# Covering the C-terminal helix of a bacterial sulfotransferase family protein

The surface to be covered is a helix near the end of the target chain, together with the loops beside it. Much of it is oily, with methionine and leucine side chains, but arginines and a histidine lie among them. The target is a sulfotransferase family protein from Bacteria, and the binder is a 71-residue minibinder. Every structure and every outcome here is a computed prediction, not a laboratory measurement.

Target sequence: MRLIVVGCEYSGVTTLIDGLYAWGNDREIHYHLDDHFTIPDAYHLGAEEQKGMLGMLPAIKERFQRFQLVYHIRLLHKFDHILMGGFHIEEMVYGPRYYYPGINIHIREYEPDMPKNVILTHLYARPEVIRSRMKAHPHPFPLVPSEEVSEILQRFEEEVAQSWIHRKFAIDTSDLTPSQLLDTFLEQSVPYLNTRDMLTRMHSM

Starting binder sequence: GSISFSELLLILSILFAFMKNIMFNDDAEDDVVEELLDVFDDFFSAFSPRLGRRFRRFRRRFRRWRRRRRR

Predicted structure:
Amino acid sequence: MRLIVVGCEYSGVTTLIDGLYAWGNDREIHYHLDDHFTIPDAYHLGAEEQKGMLGMLPAIKERFQRFQLVYHIRLLHKFDHILMGGFHIEEMVYGPRYYYPGINIHIREYEPDMPKNVILTHLYARPEVIRSRMKAHPHPFPLVPSEEVSEILQRFEEEVAQSWIHRKFAIDTSDLTPSQLLDTFLEQSVPYLNTRDMLTRMHSM
Amino acid sequence: GSISFSELLLILSILFAFMKNIMFNDDAEDDVVEELLDVFDDFFSAFSPRLGRRFRRFRRRFRRWRRRRRR
């Protein structure tokens, strides 16, 4: 299965990806994970290099992210089983707002270059649930201010709605445990599977 | 074998999604389709011999229908 999972920070994107990765490994479905192309690149870079990336001029950040997005379309084709967190939708929401103010990125035109079996899943939660999760689990590099949560939730909803990916659906994670989120995803993804991915799902049972 | 009722409902939901995909966009490879139908037969036969026989009858009708449509 080729999956892009998107949503506001603390909507459960990492929780679902980690759950799917473990679920797949127990079933001989080895997902490639690819969610490390963001600024700063904490996966490949140490603290000084991350500061350097954050200090880049907005236009340089946008050009770097555009090349990363194009490269990752190639990875979507390379692997039959791949999980991406955020990707092009997150970049359209966060990039112009937090990383390159005054520069809009319009990468929807790259969506036809993606594999036809790509599924887009939007995770969301009520704003008060997001804020509660923020307080309980602070990040070392927080991105979304608490007062901007409702606007960011709306921005993701808008960009997902405008996406040309037709294999798309959303999950409200407000009241779901990690295991309930995984089970809900596995159920609700069924109508969006192509025949080969249905075969994989049937073999996993 | 023993397949629970909840497992049966999930398998039926996958079968329904498969039928919808073939109805609206039949670009699946024949070997993949036949392998998926074999897996459905295994599951339905494990639930009951009667359900397995009904599925095999359906499978024959489905293959004729699909062959005619792809011409």
């Amino acid at each position: 299965m080729r999956l892009i999972v998107v949503g506001c920070e603390y909507s459960g994107v990492t929780t679902l990806i980690d759950g799917l990765y473990a679920w797949g490994n127990d079933r001989e479905i080895h997902y490639h994970l690819d969610d490390h192309f963001t600024i700063p690149d904490a996966y490949h870079l140490g603290a000084e290099e991350q500061k350097g990336m954050l200090g880049m001029l907005p236009a340089i950040k946008e050009r770097f992210q555009r090349f990363q997005l194009v490269y990752h379309i190639r990875l979507l084709h390379k692997f039959d089983h791949i999980l991406m967190g955020g990707f092009h939708i997150e970049e359209m929401v966060y990039g112009p707002r937090y990383y390159y103010p005054g520069i809009n990125i319009h990468i929807r035109e790259y969506e036809p270059d993606m594999p036809k079996n790509v599924i887009l899943t939007h995770l969301y939660a009520r704003p008060e649930v997001i804020r509660s999760r923020m307080k309980a689990h602070p990040h070392p590099f927080p991105l979304v201010p608490s007062e901007e949560v409702s606007e960011i939730l709306q921005r993701f909803e808008e960009e997902v709605a405008q996406s040309w990916i037709h294999r798309k659906f959303a999950i409200d994670t407000s009241d779901l445990t990690p295991s309930q989120l995984l089970d809900t995803f596995l159920e609700q993804s069924v109508p969006y599977l192509n025949t080969r991915d249905m075969l994989t799902r049937m073999h996993s049972m | 074998g023993s397949i629970s009722f909840s497992e049966l409902l999930l398998i039926l939901s996958i079968l329904f999604a498969f039928m919808k995909n073939i109805m609206f966009n039949d670009d699946a490879e024949d070997d993949v389709v036949e392998e998926l139908l074999d897996v459905f037969d295994d599951f339905f036969s494990a639930f009951s011999p009667r359900l397995g026989r009904r599925f095999r009858r359906f499978r024959r009708r489905f293959r004729r229908w699909r062959r005619r449509r792809r011409r």

In the starting model, two binder helices lie on this surface. From helix 1, binder L10 and I11 reach target M205, and I11 also meets M202. I14 covers V190, M198 and M202, A17 touches V190, and F18 sits on T195 and M198. The N21 side chain hydrogen-bonds to the backbone of target L193. In the loop, binder A28 touches T195 and E29 forms a salt bridge with R196. From helix 2, V32 meets T195 and R196, while E35 lies against L199 and hydrogen-bonds to H203. L36 covers M198, L199 and M202. V39, F40 and F43 all meet M202, and F43 also reaches M205.

Each round tests one or more mutations on the incumbent, the best design so far.

## Round 1: F18→L/F43→M

Problem: Binder F18 is in helix 1 and F43 in helix 2. Can both give up their aromatic rings for flexible, oily chains?

Solution: Predicted binding is essentially unchanged, and the incumbent stays. L18 keeps its contact with target M198 but loses T195; M43 keeps M205 but loses M202. Both replacements remain oily, which may be why the trimmed contacts cost so little.

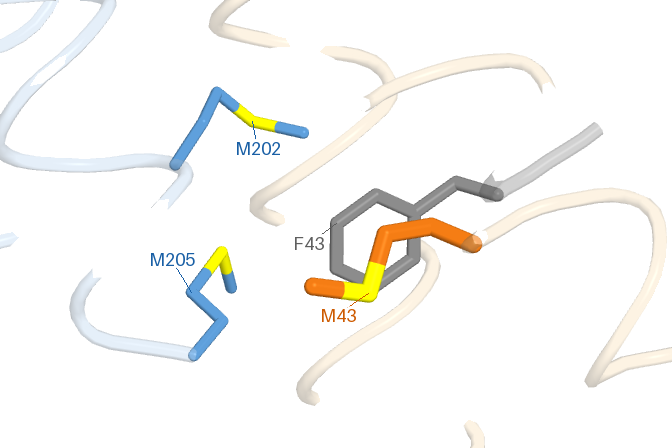
F43→M beside target M202 and M205, with the old side chain in gray, the new one in orange and the target's residues in blue. Throughout, dashed lines are the polar contacts of just the one model drawn; some don't hold up in repeat predictions, and the text doesn't count them.

## Round 2: L10→I/E35→Y

Problem: L10 is near the start of the interface in helix 1, and E35 is in helix 2. What happens when leucine becomes isoleucine and the acid becomes a large aromatic?

Solution: The pair is predicted to be severely damaging, so neither mutation is kept. L10 had touched target M205, while E35 had met L199 and hydrogen-bonded to H203. The variant has no reliable modelled position, so its new contacts can't be read. Losing the acid's negative charge near H203 may contribute, but the two changes can't be separated.

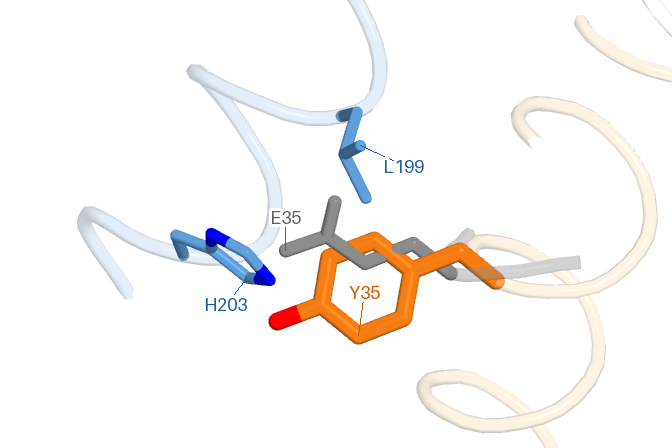
E35→Y beside target L199 and H203.

## Round 3: V32→L/E35→N

Problem: Both residues are in helix 2. Does a longer oily chain at 32 help, and can a small, neutral amide stand in for E35?

Solution: Computed binding goes down sharply, and the incumbent is retained. V32 had covered target T195 and R196; E35 had served L199 and H203. The prediction no longer settles on a dependable interface. Asparagine is shorter than glutamate and uncharged, a plausible handicap, though V32→L could equally be involved.

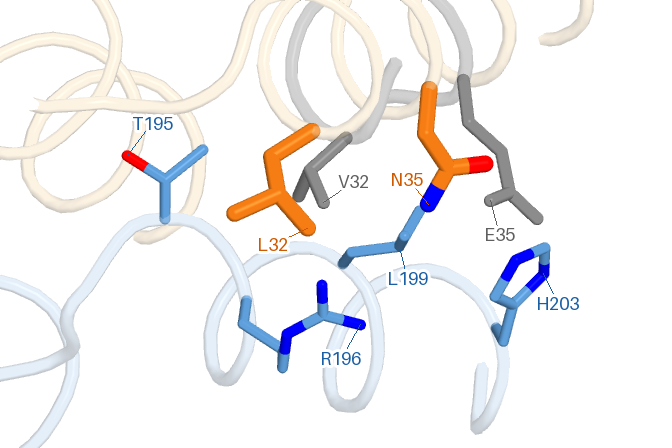
V32→L and E35→N laid onto the earlier design's pose, near target T195, R196, L199 and H203.

## Round 4: F18→D

Problem: F18 sits midway along the helix 1 interface. Could a small, charged aspartate replace its ring?

Solution: This single mutation is predicted to bind far more weakly, and it is dropped. The phenylalanine had rested on target T195 and M198, and the aspartate variant gives no trustworthy docked arrangement. A likely reason is that a negative charge is a poor match for the oily side chain of M198.

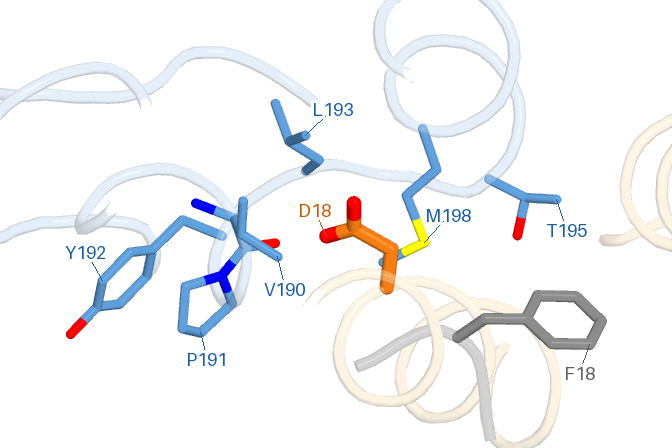
F18→D laid onto the earlier design's pose, near target residues V190 to L193, T195 and M198.

## Round 5: L36→F/F40→Y

Problem: These two helix 2 residues face the target one turn apart. Can the first take a ring, and the second a hydroxyl?

Solution: The combination is predicted to be very harmful; the incumbent remains in place. L36 had spanned target M198, L199 and M202, and F40 had covered M202. With the variant's placement uncertain, there are no new contacts to compare. The bulkier ring at 36 may fit poorly, but the added polarity at 40 is also a candidate.

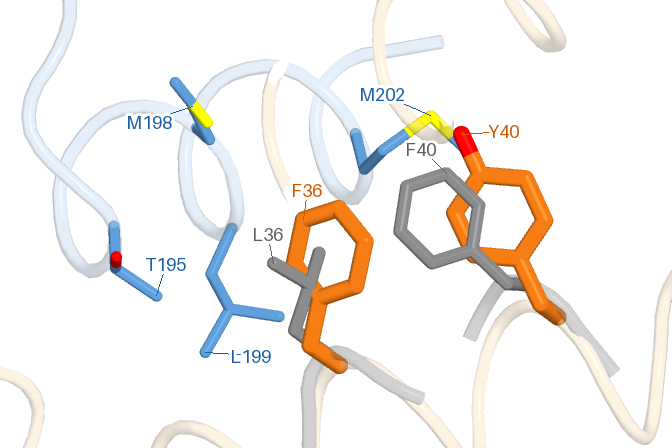
L36→F and F40→Y near target T195, M198, L199 and M202.

## Round 6: I11→V/N21→Y

Problem: Both positions are in helix 1. Is a slightly smaller oily residue enough at 11, and can a large aromatic replace the amide at 21?

Solution: Predicted binding is greatly reduced, so both mutations are discarded. I11 had touched target M202 and M205, and the N21 side chain had hydrogen-bonded to the backbone of L193. No believable interface emerges to show what replaced them. Valine covers less oily surface and tyrosine is much bulkier than asparagine; either could matter.

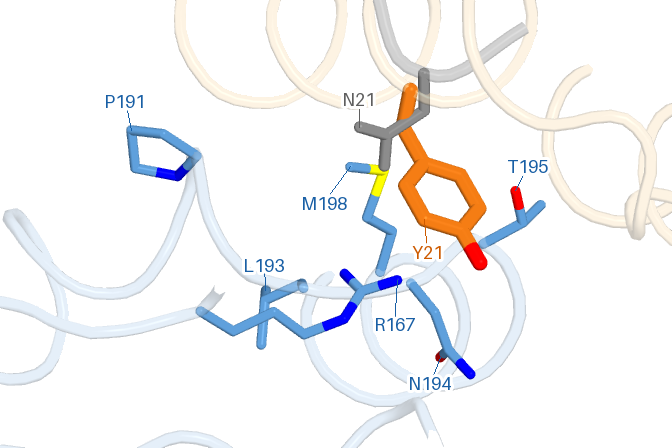
N21→Y laid onto the earlier design's pose, near target R167, P191, L193, N194, T195 and M198.

## Round 7: I11→L

Problem: Here I11 in helix 1 changes alone, to a residue of the same size and oiliness. Does the branching of the side chain matter?

Solution: It is predicted to be strongly damaging, and isoleucine stays. The original had lain against target M202 and M205, while the leucine variant lacks a clear modelled pose. Since size and polarity barely change, the contacts don't explain so large a loss. Sensitivity to side-chain shape is only a possibility.

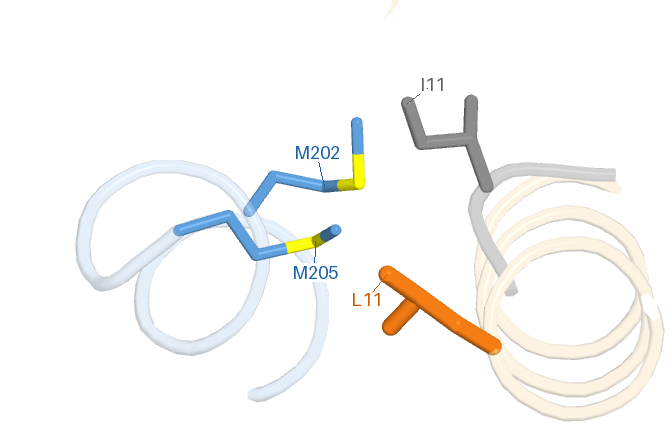
I11→L laid onto the earlier design's pose, near target M202 and M205.

## Round 8: A28→G/E35→I

Problem: A28 is in the loop between the helices, and E35 is in helix 2. Can the loop lose its methyl group while the acid becomes purely oily?

Solution: The double mutant is predicted to bind much more weakly, so the incumbent holds. A28 had touched target T195, and E35 had paired contact with L199 and a hydrogen bond to H203. Isoleucine could still meet L199, but it can't hydrogen-bond through its side chain. That may be the cost, although glycine's share is unknown.

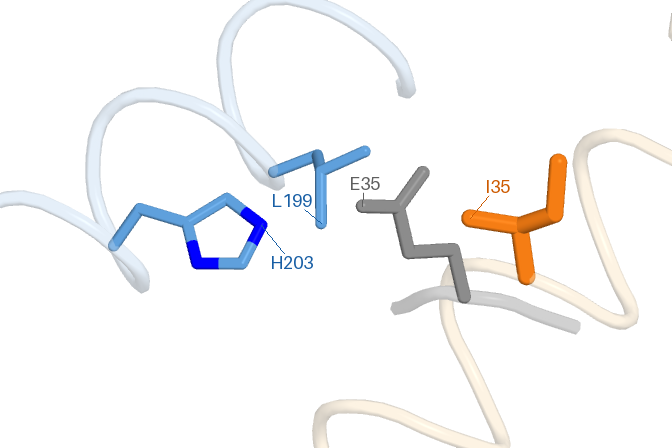
E35→I laid onto the earlier design's pose, near target L199 and H203.

## Round 9: N21→E

Problem: N21 is near the end of helix 1. What if its neutral amide becomes a longer, negatively charged acid?

Solution: This mutation is predicted to be advantageous, and it becomes part of the new incumbent. The hydrogen bond to the target's L193 backbone is gone. In its place, E21 forms a salt bridge with target R167 and also touches N194 and M198. Attraction between opposite charges probably accounts for the gain.

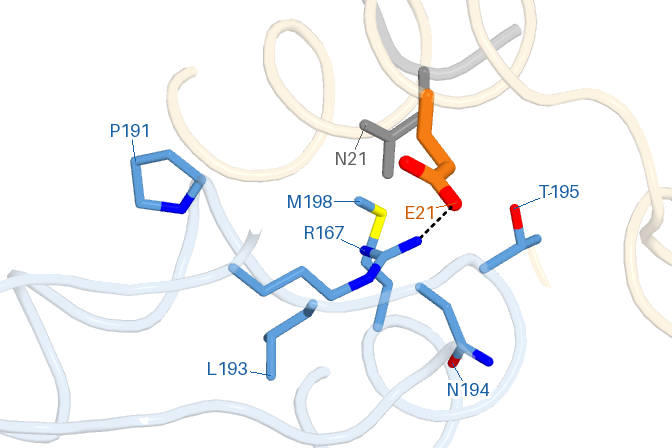
N21→E near target R167, P191, L193, N194, T195 and M198.

## Round 10: L36→M

Problem: With E21 now in place, L36 in helix 2 changes to methionine, another oily residue. Is the swap neutral?

Solution: Computed binding goes down, and leucine is kept. M36 still meets target M198, L199 and M202, just as L36 did. Around it, though, binder I14 and F18 lose their contacts with M198, while A17 gains one. The more flexible methionine may disturb its neighbors' packing.

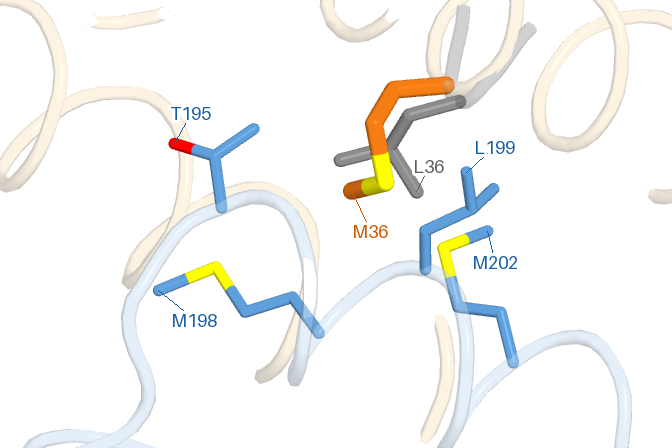
L36→M near target T195, M198, L199 and M202.

## Round 11: E35→Q/L36→F

Problem: These neighbors are both in helix 2. Will glutamine, which is nearly the same size as glutamate but neutral, do at 35 while 36 takes a ring?

Solution: The pair is predicted to be highly damaging, and the incumbent is unchanged. E35 had served target L199 and H203; L36 had covered M198, L199 and M202. The variant's interface can't be modelled with confidence. Lost charge at 35 and added bulk at 36 are both reasonable suspects.

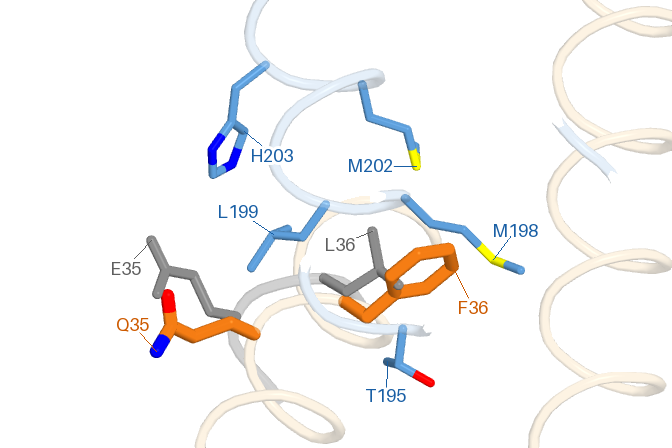
L36→F and E35→Q near target T195, M198, L199, M202 and H203.

## Round 12: A17→G/V32→Y

Problem: A17 is in helix 1 and V32 near the start of helix 2. Can one side shrink while the other grows a large polar ring?

Solution: Predicted binding falls steeply, so neither mutation is carried forward. A17 had touched target V190, and V32 had covered T195 and R196. No firm pose shows what the new residues do. Glycine tends to loosen helices and tyrosine is far larger than valine, but the blame can't be divided.

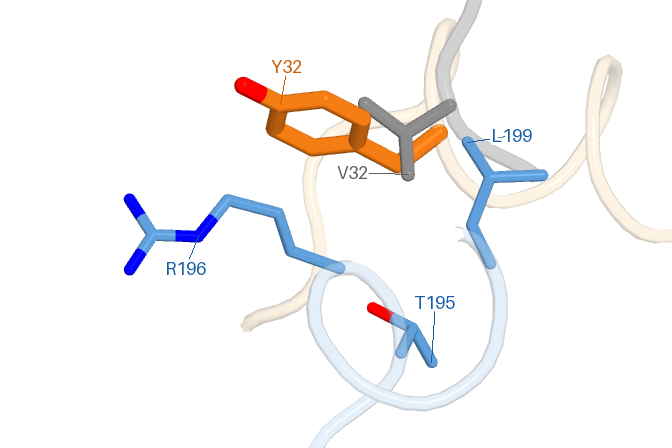
V32→Y near target T195, R196 and L199.

## Round 13: L10→E/V39→L

Problem: L10 in helix 1 becomes an acid, and V39 in helix 2 becomes a longer oily residue. Does the interface accept both?

Solution: Predicted binding is improved, and both mutations join the incumbent. E10 still touches target M205. L39 keeps M202 and adds H203, while L36 gains T195 but loses M202. Leucine's greater reach may help at 39, yet the benefit belongs to the pair.

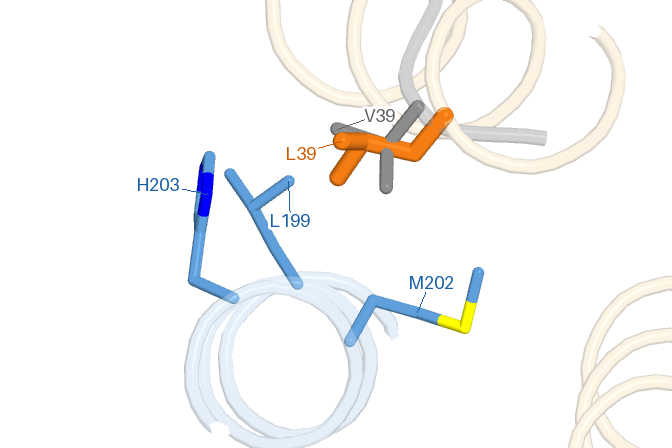
V39→L near target L199, M202 and H203.

## Round 14: A28→G/F43→K

Problem: The loop alanine is trimmed to glycine again, now while F43 in helix 2 becomes a positively charged lysine. Is an oily ring needed at 43?

Solution: The combination is predicted to bind more tightly and becomes the incumbent. G28 only grazes target T195. F43's contacts with M202 and M205 give way to a hydrogen bond from the K43 side chain to the backbone of M205, and L36 regains M202. Lysine's polar end may suit this edge, though the gain remains shared.

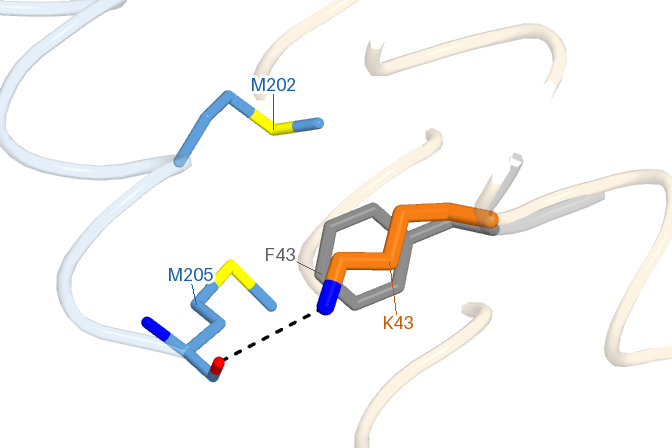
F43→K near target M202 and M205.

## Round 15: S45→T

Problem: S45 lies farther along helix 2. Does one extra methyl group make a difference?

Solution: The mutation is predicted to be tolerated, with no meaningful change, so serine stays. Neither residue makes a lasting contact with the target, which probably explains the flat result.

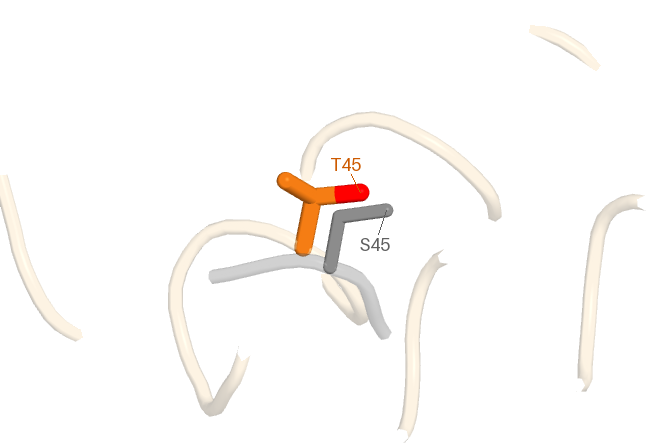
S45→T, with no target residue close enough to be drawn.

## The final design

The best design is the incumbent from round 14. It carries L10→E, N21→E, A28→G, V39→L and F43→K, and is predicted to bind far better than the start, with a confidently modelled interface. Whether it binds in reality is unknown.

Final binder sequence: GSISFSELLEILSILFAFMKEIMFNDDGEDDVVEELLDLFDDKFSAFSPRLGRRFRRFRRRFRRWRRRRRR

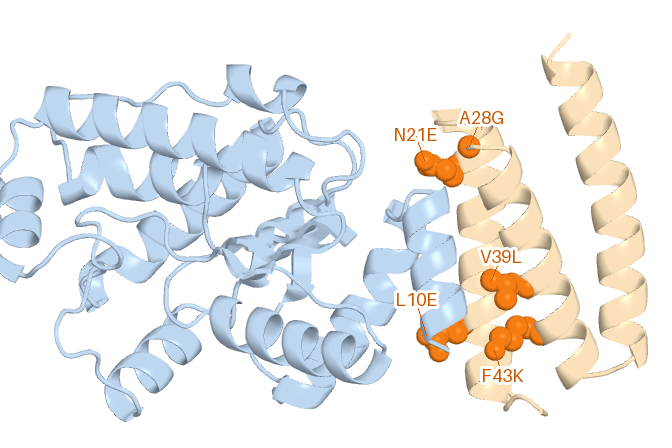
The whole final complex, with the target in pale blue, the binder in pale orange and the side chains that differ from the start as orange spheres.

## What this target wants from a binder

The predictions favor an oily core facing target M198, L199 and M202. Binder L36 is central to it: methionine alone weakens the prediction, and phenylalanine fails in both pairs that include it. I11 also looks demanding, since leucine alone is strongly damaging and valine fails alongside another change. At 18, keep an oily side chain and avoid aspartate; leucine appears acceptable when paired with F43→M.

Around that core, the predictions favor matched charges. E21 facing target R167 is the clearest gain, because it was tested alone. E29 keeps its salt bridge with R196 throughout the confident designs. E35, which meets L199 and H203, is best left as glutamate: tyrosine, asparagine, isoleucine and glutamine all fail there, though always with a partner mutation.

V32 is also best kept, with the same doubt, since leucine and tyrosine were tried only in pairs. Near M205, the ends of the interface accept polar residues, as E10 and K43 show, but each arrived with another change. Glycine at 28 appears in both a failing and an improved pair, so its own effect is open, as is that of leucine at 39.